Side-chain changes in a minibinder against a soybean methyltransferase domain

The target is the methyltransferase type 11 domain-containing protein from Glycine subgen. Soja.

Target sequence: MCKEAAPPLPQIHCDFSSTRPHVPAKNRALRVQSTRLWAAKVLSFSLLFRDHLLLRAAAFNHSCVLCVSAGAGQEVAALRLLGIDDVTGVEILESPPLVRRADPHNLPFFDGVFDLAFTARFDEALFAAEMERVIRPGGACVVLVAESGEDEVREVVGLFRNSRLVRWSNVSDWNENGQCSFEN

Starting minibinder: MKYYIIEVEDDDIEAFIERALERNKKRPWFLGAEKVGNDVYFYFKDPDTGKIKIVKYSKDGVYYVK

The predicted pose of the binder on its target:
């Protein structure tokens, strides 16, 4: 039944073509989270949250926060560095223990359970709808967007069906990687 | 790069509850809702455990109720 679909895998000992073993998600996350690049990202996001979301700093202290498309957890770590402990990170590729697996177009959370949702990787209309769904009335979604065409503000705001723009701002003096990517 | 701060409307908790009800009533694990005073209780069957989960929606927040 599966002999042709199950390629000749019995070369358990003779596979010299493999250069790297599969790394379990926990070990991969630990390796990424131990790099200087990751540490630089944690610092950069902590400054973004502290300096640009100043109005939200007191709310962070007692807020339920969701980070969507949270990568290896640098945003989660940054929020916890600022004293925000109730932070949930989700990503399509998990990075335990900071980030669990979830589909950003079908988040495994009930309506209105978070006070704030954040993403640095804002992509699609269904993505905005799920962020909006899980935020309580009067809560906020914060999204980072690379600059694009002149209708960007309308396009971004229009993806949220029951929300209003509070403000937008340039962060041209901010870089996710801090100093690590510029010096070369 | 830009950030956008977008606030979810807080103008009508009853409208929020109606939207939440409409979104959830099509889910296979949604068992129903019950209004008690100014609060609404949503009942779900956890697909992993089979246990009933109860979510309370009120003017001051959203809470899990066992």

All structures and effects on binding here are a model's predictions, presumably sensible ones, and none has been measured.

Round 1 tries Tyr4→Phe + Glu7→Asp + Phe44→Leu on the starting binder. In its first strand, Tyr4 lies among the target's Val143, Val145, Val153, Val156, Leu165 and Trp168 and hydrogen bonds to Glu152, while Glu7 forms a salt bridge with target Arg164. Phe44, in the third strand, touches target Phe110. Predicted stability is about unchanged, so the starting design remains the incumbent. Phe4 keeps the hydrophobic contacts but loses Glu152, Asp7 pairs with target Arg56 instead, and Leu44 still reaches Phe110. These conservative swaps seem to preserve the essentials, though small effects could cancel.

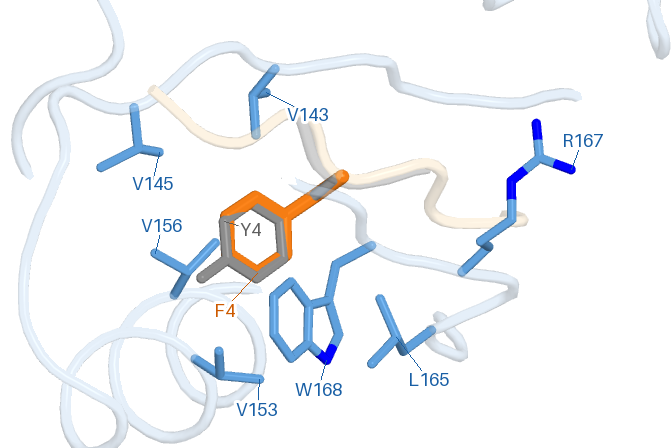
Tyr4→Phe near target Val143, Val153 and Trp168, with the old side chain gray, the new one orange and target residues blue. These views use one predicted model apiece and draw its polar contacts as dashes; the description keeps to bonds found in a majority of the models.

Round 2 is Tyr3→Trp + Phe16→Met + Arg19→Asn. Binder Tyr3 sits against the target's His52, Leu53, Leu144 and Val171. On the binder's helix, Phe16 covers target Asp111, Gly112 and Pro137, and Arg19 touches target Asn162. The combination is predicted to destabilize the complex, and the model cannot place the binder reliably. Tryptophan may be too bulky, or methionine a poor substitute for a flat ring, but the effects cannot be separated.

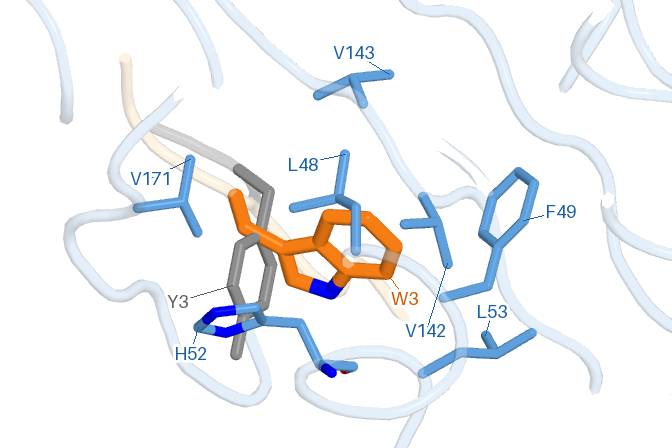
Tyr3→Trp beside target His52, Leu53 and Val171.

Round 3 makes the single change Phe16→Tyr, adding a hydroxyl to the ring that rests on target Asp111, Gly112 and Pro137. The model sees little difference in stability, and the incumbent stays. Tyr16 keeps Pro137 but no longer packs against the other two, a loss this design appears to tolerate.

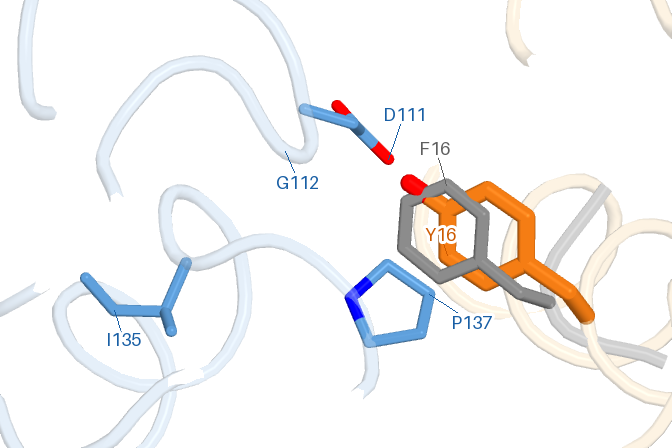
Phe16→Tyr with target Asp111, Gly112 and Pro137.

In round 4 the changes are Val8→Ile + Phe16→Arg + Lys51→Glu. Binder Val8 touches target Ile135 and makes backbone hydrogen bonds to Gly138 and Gly139. Phe16 has the contacts just described, and Lys51, in the fourth strand, has no consistent partner. Together they are expected to destabilize the complex. No dependable binding arrangement emerges, so crowding at position 8 and loss of the ring at 16 are only guesses.

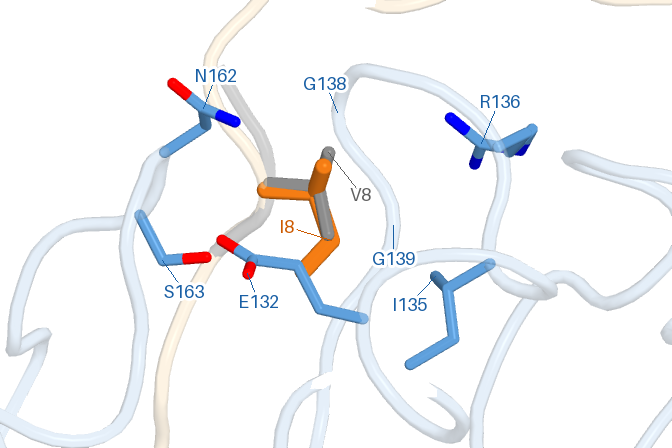
Val8→Ile near target Ile135, Gly138 and Gly139.

Round 5 combines Ile6→Ser + Tyr57→Glu + Tyr64→Trp. Binder Ile6 touches target Phe160, Tyr57 packs against target Asp111 and hydrogen bonds to its backbone, and Tyr64, in the fifth strand, meets target Phe110. A large destabilization is predicted, with the binder's position left uncertain. Serine gives up hydrophobic surface, and glutamate could put a negative charge beside Asp111. Either might hurt, as might the larger tryptophan.

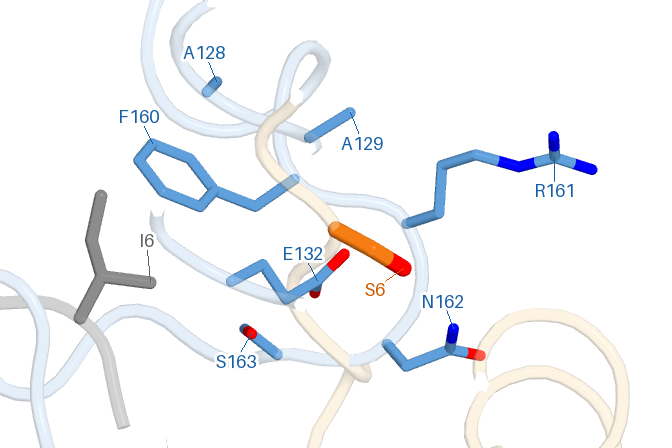
Ile6→Ser laid onto the earlier design's pose, near target Glu132, Phe160 and Ser163.

Round 6 tests Ile6→Phe. The binder's isoleucine hydrogen bonds through its backbone to target Cys141, while its side chain reaches only Phe160. This change is predicted to stabilize the complex and becomes the new incumbent. Phe6 keeps both interactions and extends to the target's Val156, Val157, Ser163 and Leu165. It probably fills a largely hydrophobic pocket that isoleucine leaves partly empty.

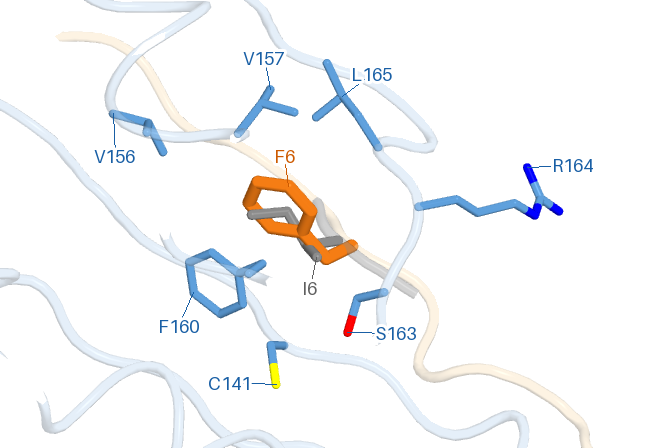
Ile6→Phe among target Val156, Val157, Phe160 and Leu165.

Round 7 applies Lys2→Arg to the Phe6 design. Binder Lys2 lies along target Trp168, Ser169 and Asn170, with its backbone bonded to Val145. Computed stability hardly moves, and lysine is retained. Arg2 gains a salt bridge to target Glu152 and a hydrogen bond to Asn170. Such polar contacts may bring little net benefit because they replace interactions with water.

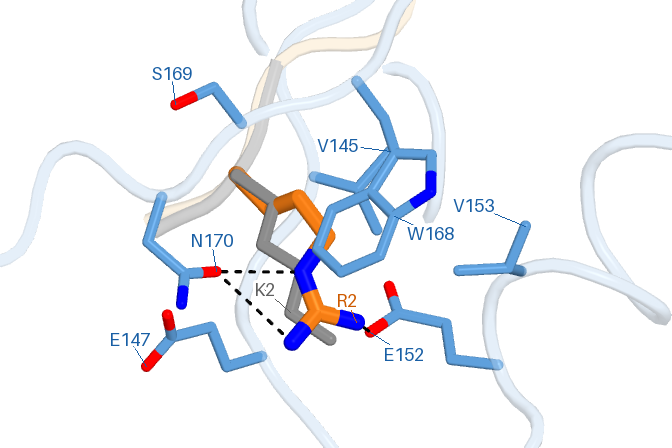
Lys2→Arg near target Glu152, Trp168 and Asn170.

Round 8 puts Phe16→Tyr into the Phe6 design, where the binder's ring still lies on target Asp111, Gly112 and Pro137. Here it is predicted to destabilize the complex substantially. Tyr16 hydrogen bonds to the Gly112 backbone but loses the packing on Asp111 and Gly112, and binder Asn24 and Arg27 lose touch with target Phe110. Accommodating the hydroxyl may shift the helix, although the contacts do not fully explain why the cost is so much greater than in round 3.

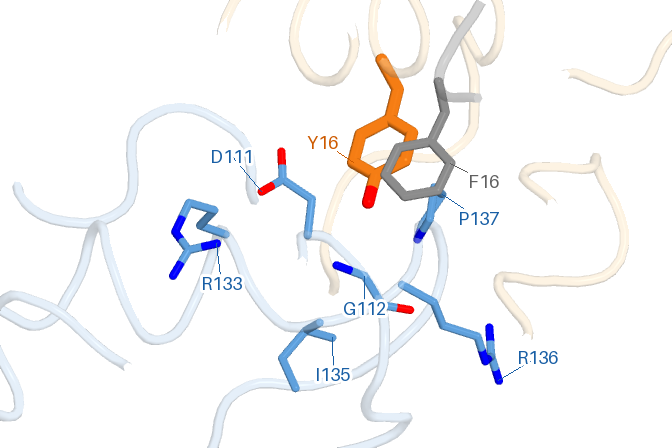
Phe16→Tyr beside target Asp111, Gly112 and Pro137.

Round 9 turns to Ile5→Lys. This first-strand binder residue touches the target's Leu53, Arg56 and Val142, with backbone hydrogen bonds to Val166 and Arg167. The prediction is a less stable complex. Lys5 preserves the backbone bonds and the Val142 contact but loses Leu53 and Arg56. A positive charge likely fits poorly in a hydrophobic patch bordered by arginines.

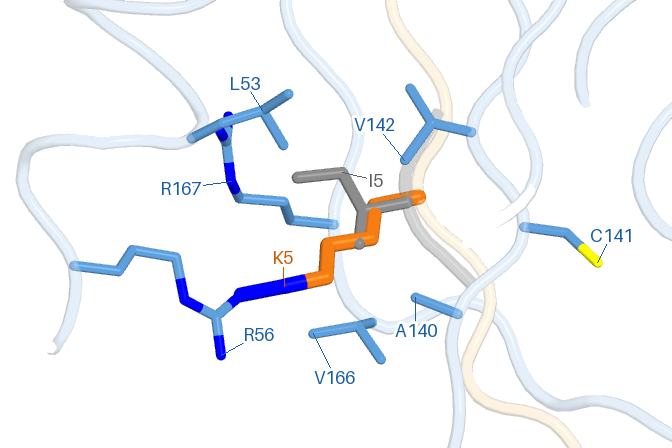
Ile5→Lys near target Leu53, Arg56 and Val142.

Round 10 brings Phe6→Leu + Glu9→Ser + Asp48→Phe. Binder Phe6 occupies the pocket by target Phe160, Glu9 in the following loop contacts target Asn162, and Asp48, in another loop, forms a salt bridge with target Arg100. The set is predicted to stabilize the complex greatly, and all of it passes into the new incumbent. Leu6 retains the target's Val157, Phe160 and Leu165, and Ser9 keeps the backbone bond to Asn162. Phe48 gives up the salt bridge but packs against target Arg100, Pro108 and Phe109. Burying that extra surface is a plausible source of the gain, though no variant tests it alone.

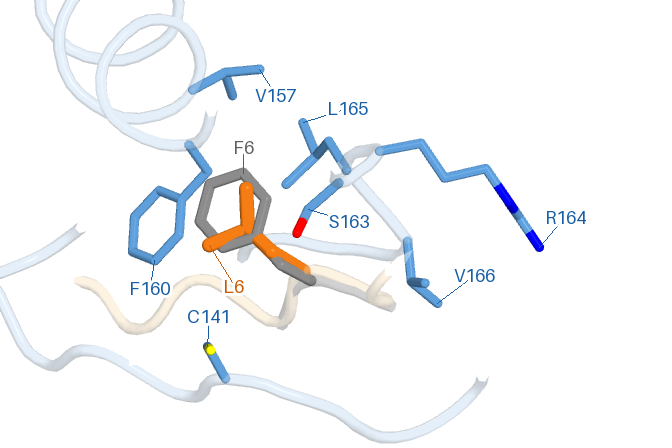
Phe6→Leu with target Val157, Phe160 and Leu165.

Round 11 adds Val55→Ile to this incumbent. The valine, in the binder's fourth strand, touches target Phe110 and Val113. The modelled complex is about as stable as before, so valine stays. Ile55 meets the same partners, while binder Phe30 gains contact with Phe110 and Tyr64 loses Val113. The extra carbon seems merely to redistribute the packing.

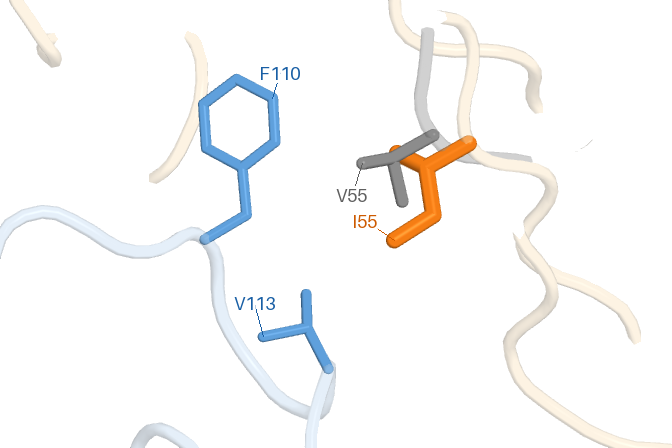
Val55→Ile against target Phe110 and Val113.

Round 12 tries Phe16→Tyr in the current incumbent, whose phenylalanine again covers target Asp111, Gly112 and Pro137. Destabilization is the predicted result. Tyr16 keeps Pro137 and hydrogen bonds to the Gly112 backbone, but loses the rest of its packing. The new bond apparently does not pay for the poorer fit, with a penalty that depends on the surrounding design.

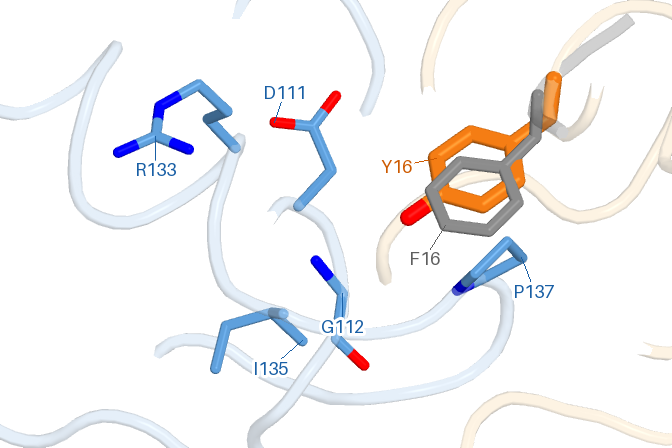
Phe16→Tyr near target Asp111, Gly112 and Pro137.

Round 13 is Lys2→Arg + Phe16→Tyr + Asp46→Phe. Binder Lys2 now has its own salt bridge to target Glu152 and touches Glu147, Trp168 and Asn170. Phe16 sits as before, and Asp46, in the third strand, makes no lasting target contact. The model predicts that these destabilize the complex severely. Arg2 keeps the salt bridge and hydrogen bonds to target Gly149 and Asn170, Tyr16 repeats its trade of packing for a hydrogen bond, and Phe46 reaches target Phe109 and Phe114. Given round 12, Tyr16 probably accounts for part of the loss.

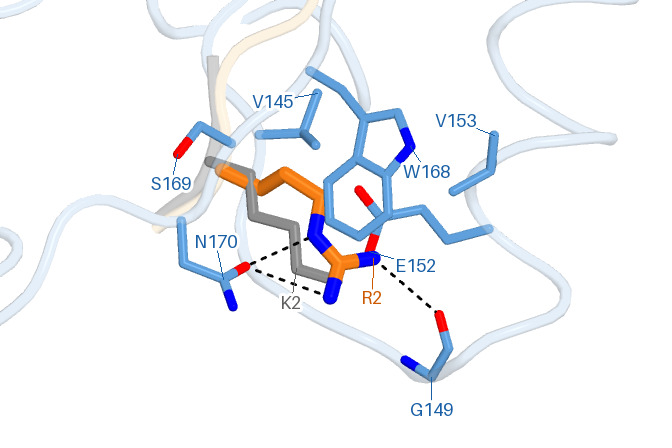
Lys2→Arg among target Gly149, Glu152, Trp168 and Asn170.

Round 14 isolates Asp46→Phe, replacing a binder residue with no regular partner on the target. It is predicted to destabilize the complex. Phe46 only grazes target Pro108, and binder Lys2 loses its contacts with target Glu147 and Glu152. The ring buries little against the target, and the aspartate may have helped shape the neighboring binder loop, but the contacts leave the cause unclear.

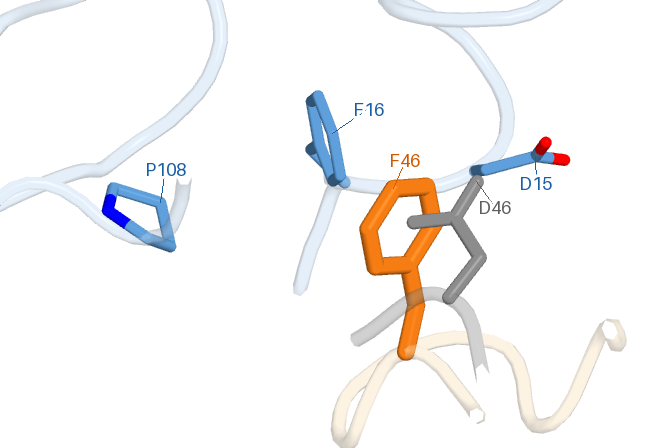
Asp46→Phe with the target's Asp15, Phe16 and Pro108.

Round 15 takes Lys2→Arg by itself, starting from the lysine that pairs with target Glu152 and lies along Glu147, Trp168 and Asn170. The predicted effect on stability is neutral, and the incumbent stands. Arg2 keeps the salt bridge and hydrogen bonds to Asn170. Either long, positive side chain appears to serve here.

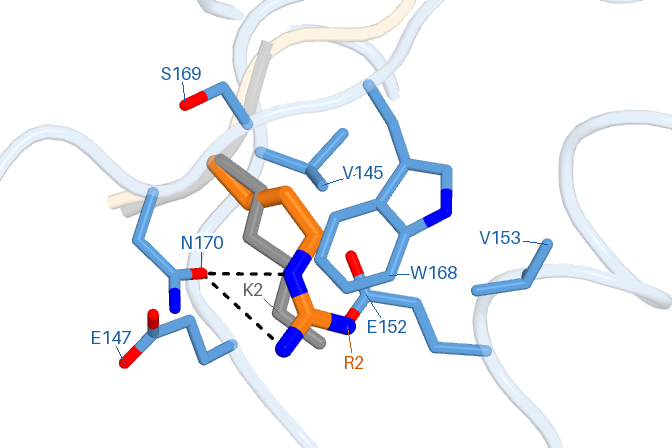
Lys2→Arg beside target Glu147, Glu152, Trp168 and Asn170.

Round 16 groups Lys2→Arg + Leu6→Phe + Val55→Ile. Binder Lys2 pairs with target Glu152, Leu6 touches target Val157, Phe160 and Leu165, and Val55 meets target Phe110 and Val113. The complex is predicted to be neither stabilized nor destabilized appreciably, and nothing is adopted. Phe6 regains target Val156 and Ser163, while Arg2 and Ile55 keep their main partners. Since those two changes are each neutral alone, leucine and phenylalanine look about equally suitable at position 6. That points toward Phe48, Ser9 or both for the gain in round 10.

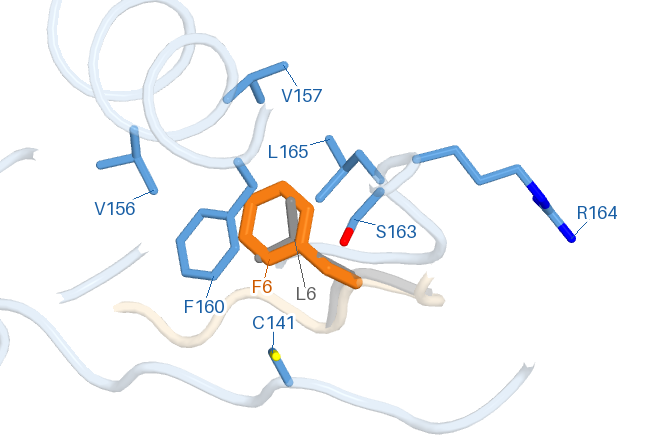
Leu6→Phe among target Val156, Val157, Phe160 and Leu165.

Round 17 makes Arg23→Lys on the binder's helix, where the arginine forms a salt bridge with target Asp111. The swap is expected to destabilize the complex. Lys23 still makes the bridge, but binder Tyr57 stops packing against Asp111. Arginine's broad guanidinium group may hold the aspartate in a better position for its other partners, so charge alone seems insufficient.

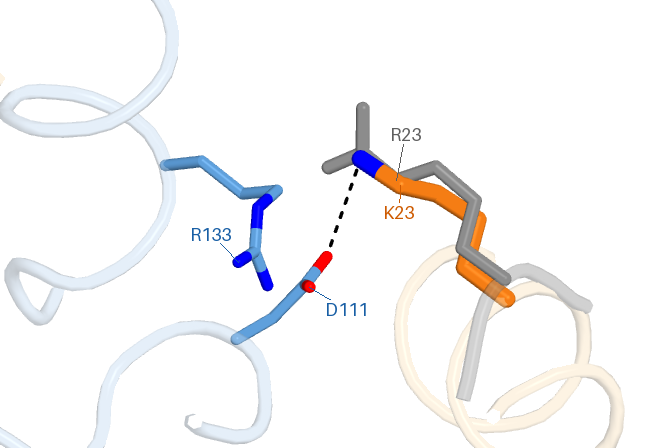
Arg23→Lys with target Asp111 and Arg133.

Round 18 tests Lys2→Arg + Phe16→Tyr + Val55→Ile. The outgoing binder residues contact target Glu152, the Asp111, Gly112 and Pro137 patch, and Phe110 with Val113, respectively. Predicted stability falls, and the incumbent is kept. Arg2 and Ile55 hold their main contacts, while Tyr16 again bonds to the Gly112 backbone and packs only on Pro137. Tyrosine is the likely cause, since it is the only one of these changes that is unfavorable alone in this design.

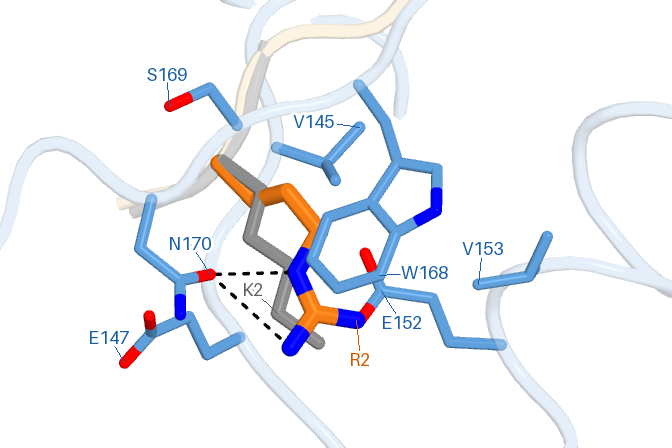
Lys2→Arg near target Glu152, Trp168 and Asn170.

The best design overall is the one from round 10, carrying Ile6→Leu + Glu9→Ser + Asp48→Phe relative to the start. It is predicted to form a much more stable complex, with a confidently modelled interface.

Final minibinder: MKYYILEVSDDDIEAFIERALERNKKRPWFLGAEKVGNDVYFYFKDPFTGKIKIVKYSKDGVYYVK

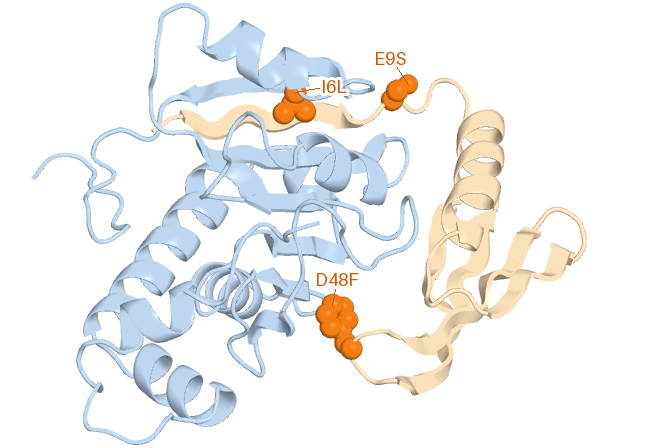
The whole final complex, with the target pale blue, the binder pale orange and the side chains that differ from the start as orange spheres.

For this target, the predictions favor a binder strand that slots between two target strands, making backbone hydrogen bonds to Cys141, Val143 and Val145 on one side and Arg164, Val166, Arg167 and Ser169 on the other. Along that binder strand they favor lysine or arginine at 2, near target Glu152, and leucine or phenylalanine at 6, in the pocket by target Phe160. Position 5 prefers hydrophobic isoleucine to lysine. The rings at 3 and 4 are extensively packed and look worth keeping, though neither was changed alone.

The other main contact area surrounds the target loop from Pro108 to Val113. There the predictions favor binder Phe16 against target Gly112 and Pro137, arginine at 23 for target Asp111, and valine or isoleucine at 55 against target Phe110. The best design also keeps Tyr57 on target Asp111 and has Ser9 and Phe48, the latter resting on target Arg100, Pro108 and Phe109, though their separate contributions are unknown. The predictions argue against lysine at 5 or 23, phenylalanine at 46, and tyrosine at 16, which is neutral at best even though it can add a hydrogen bond.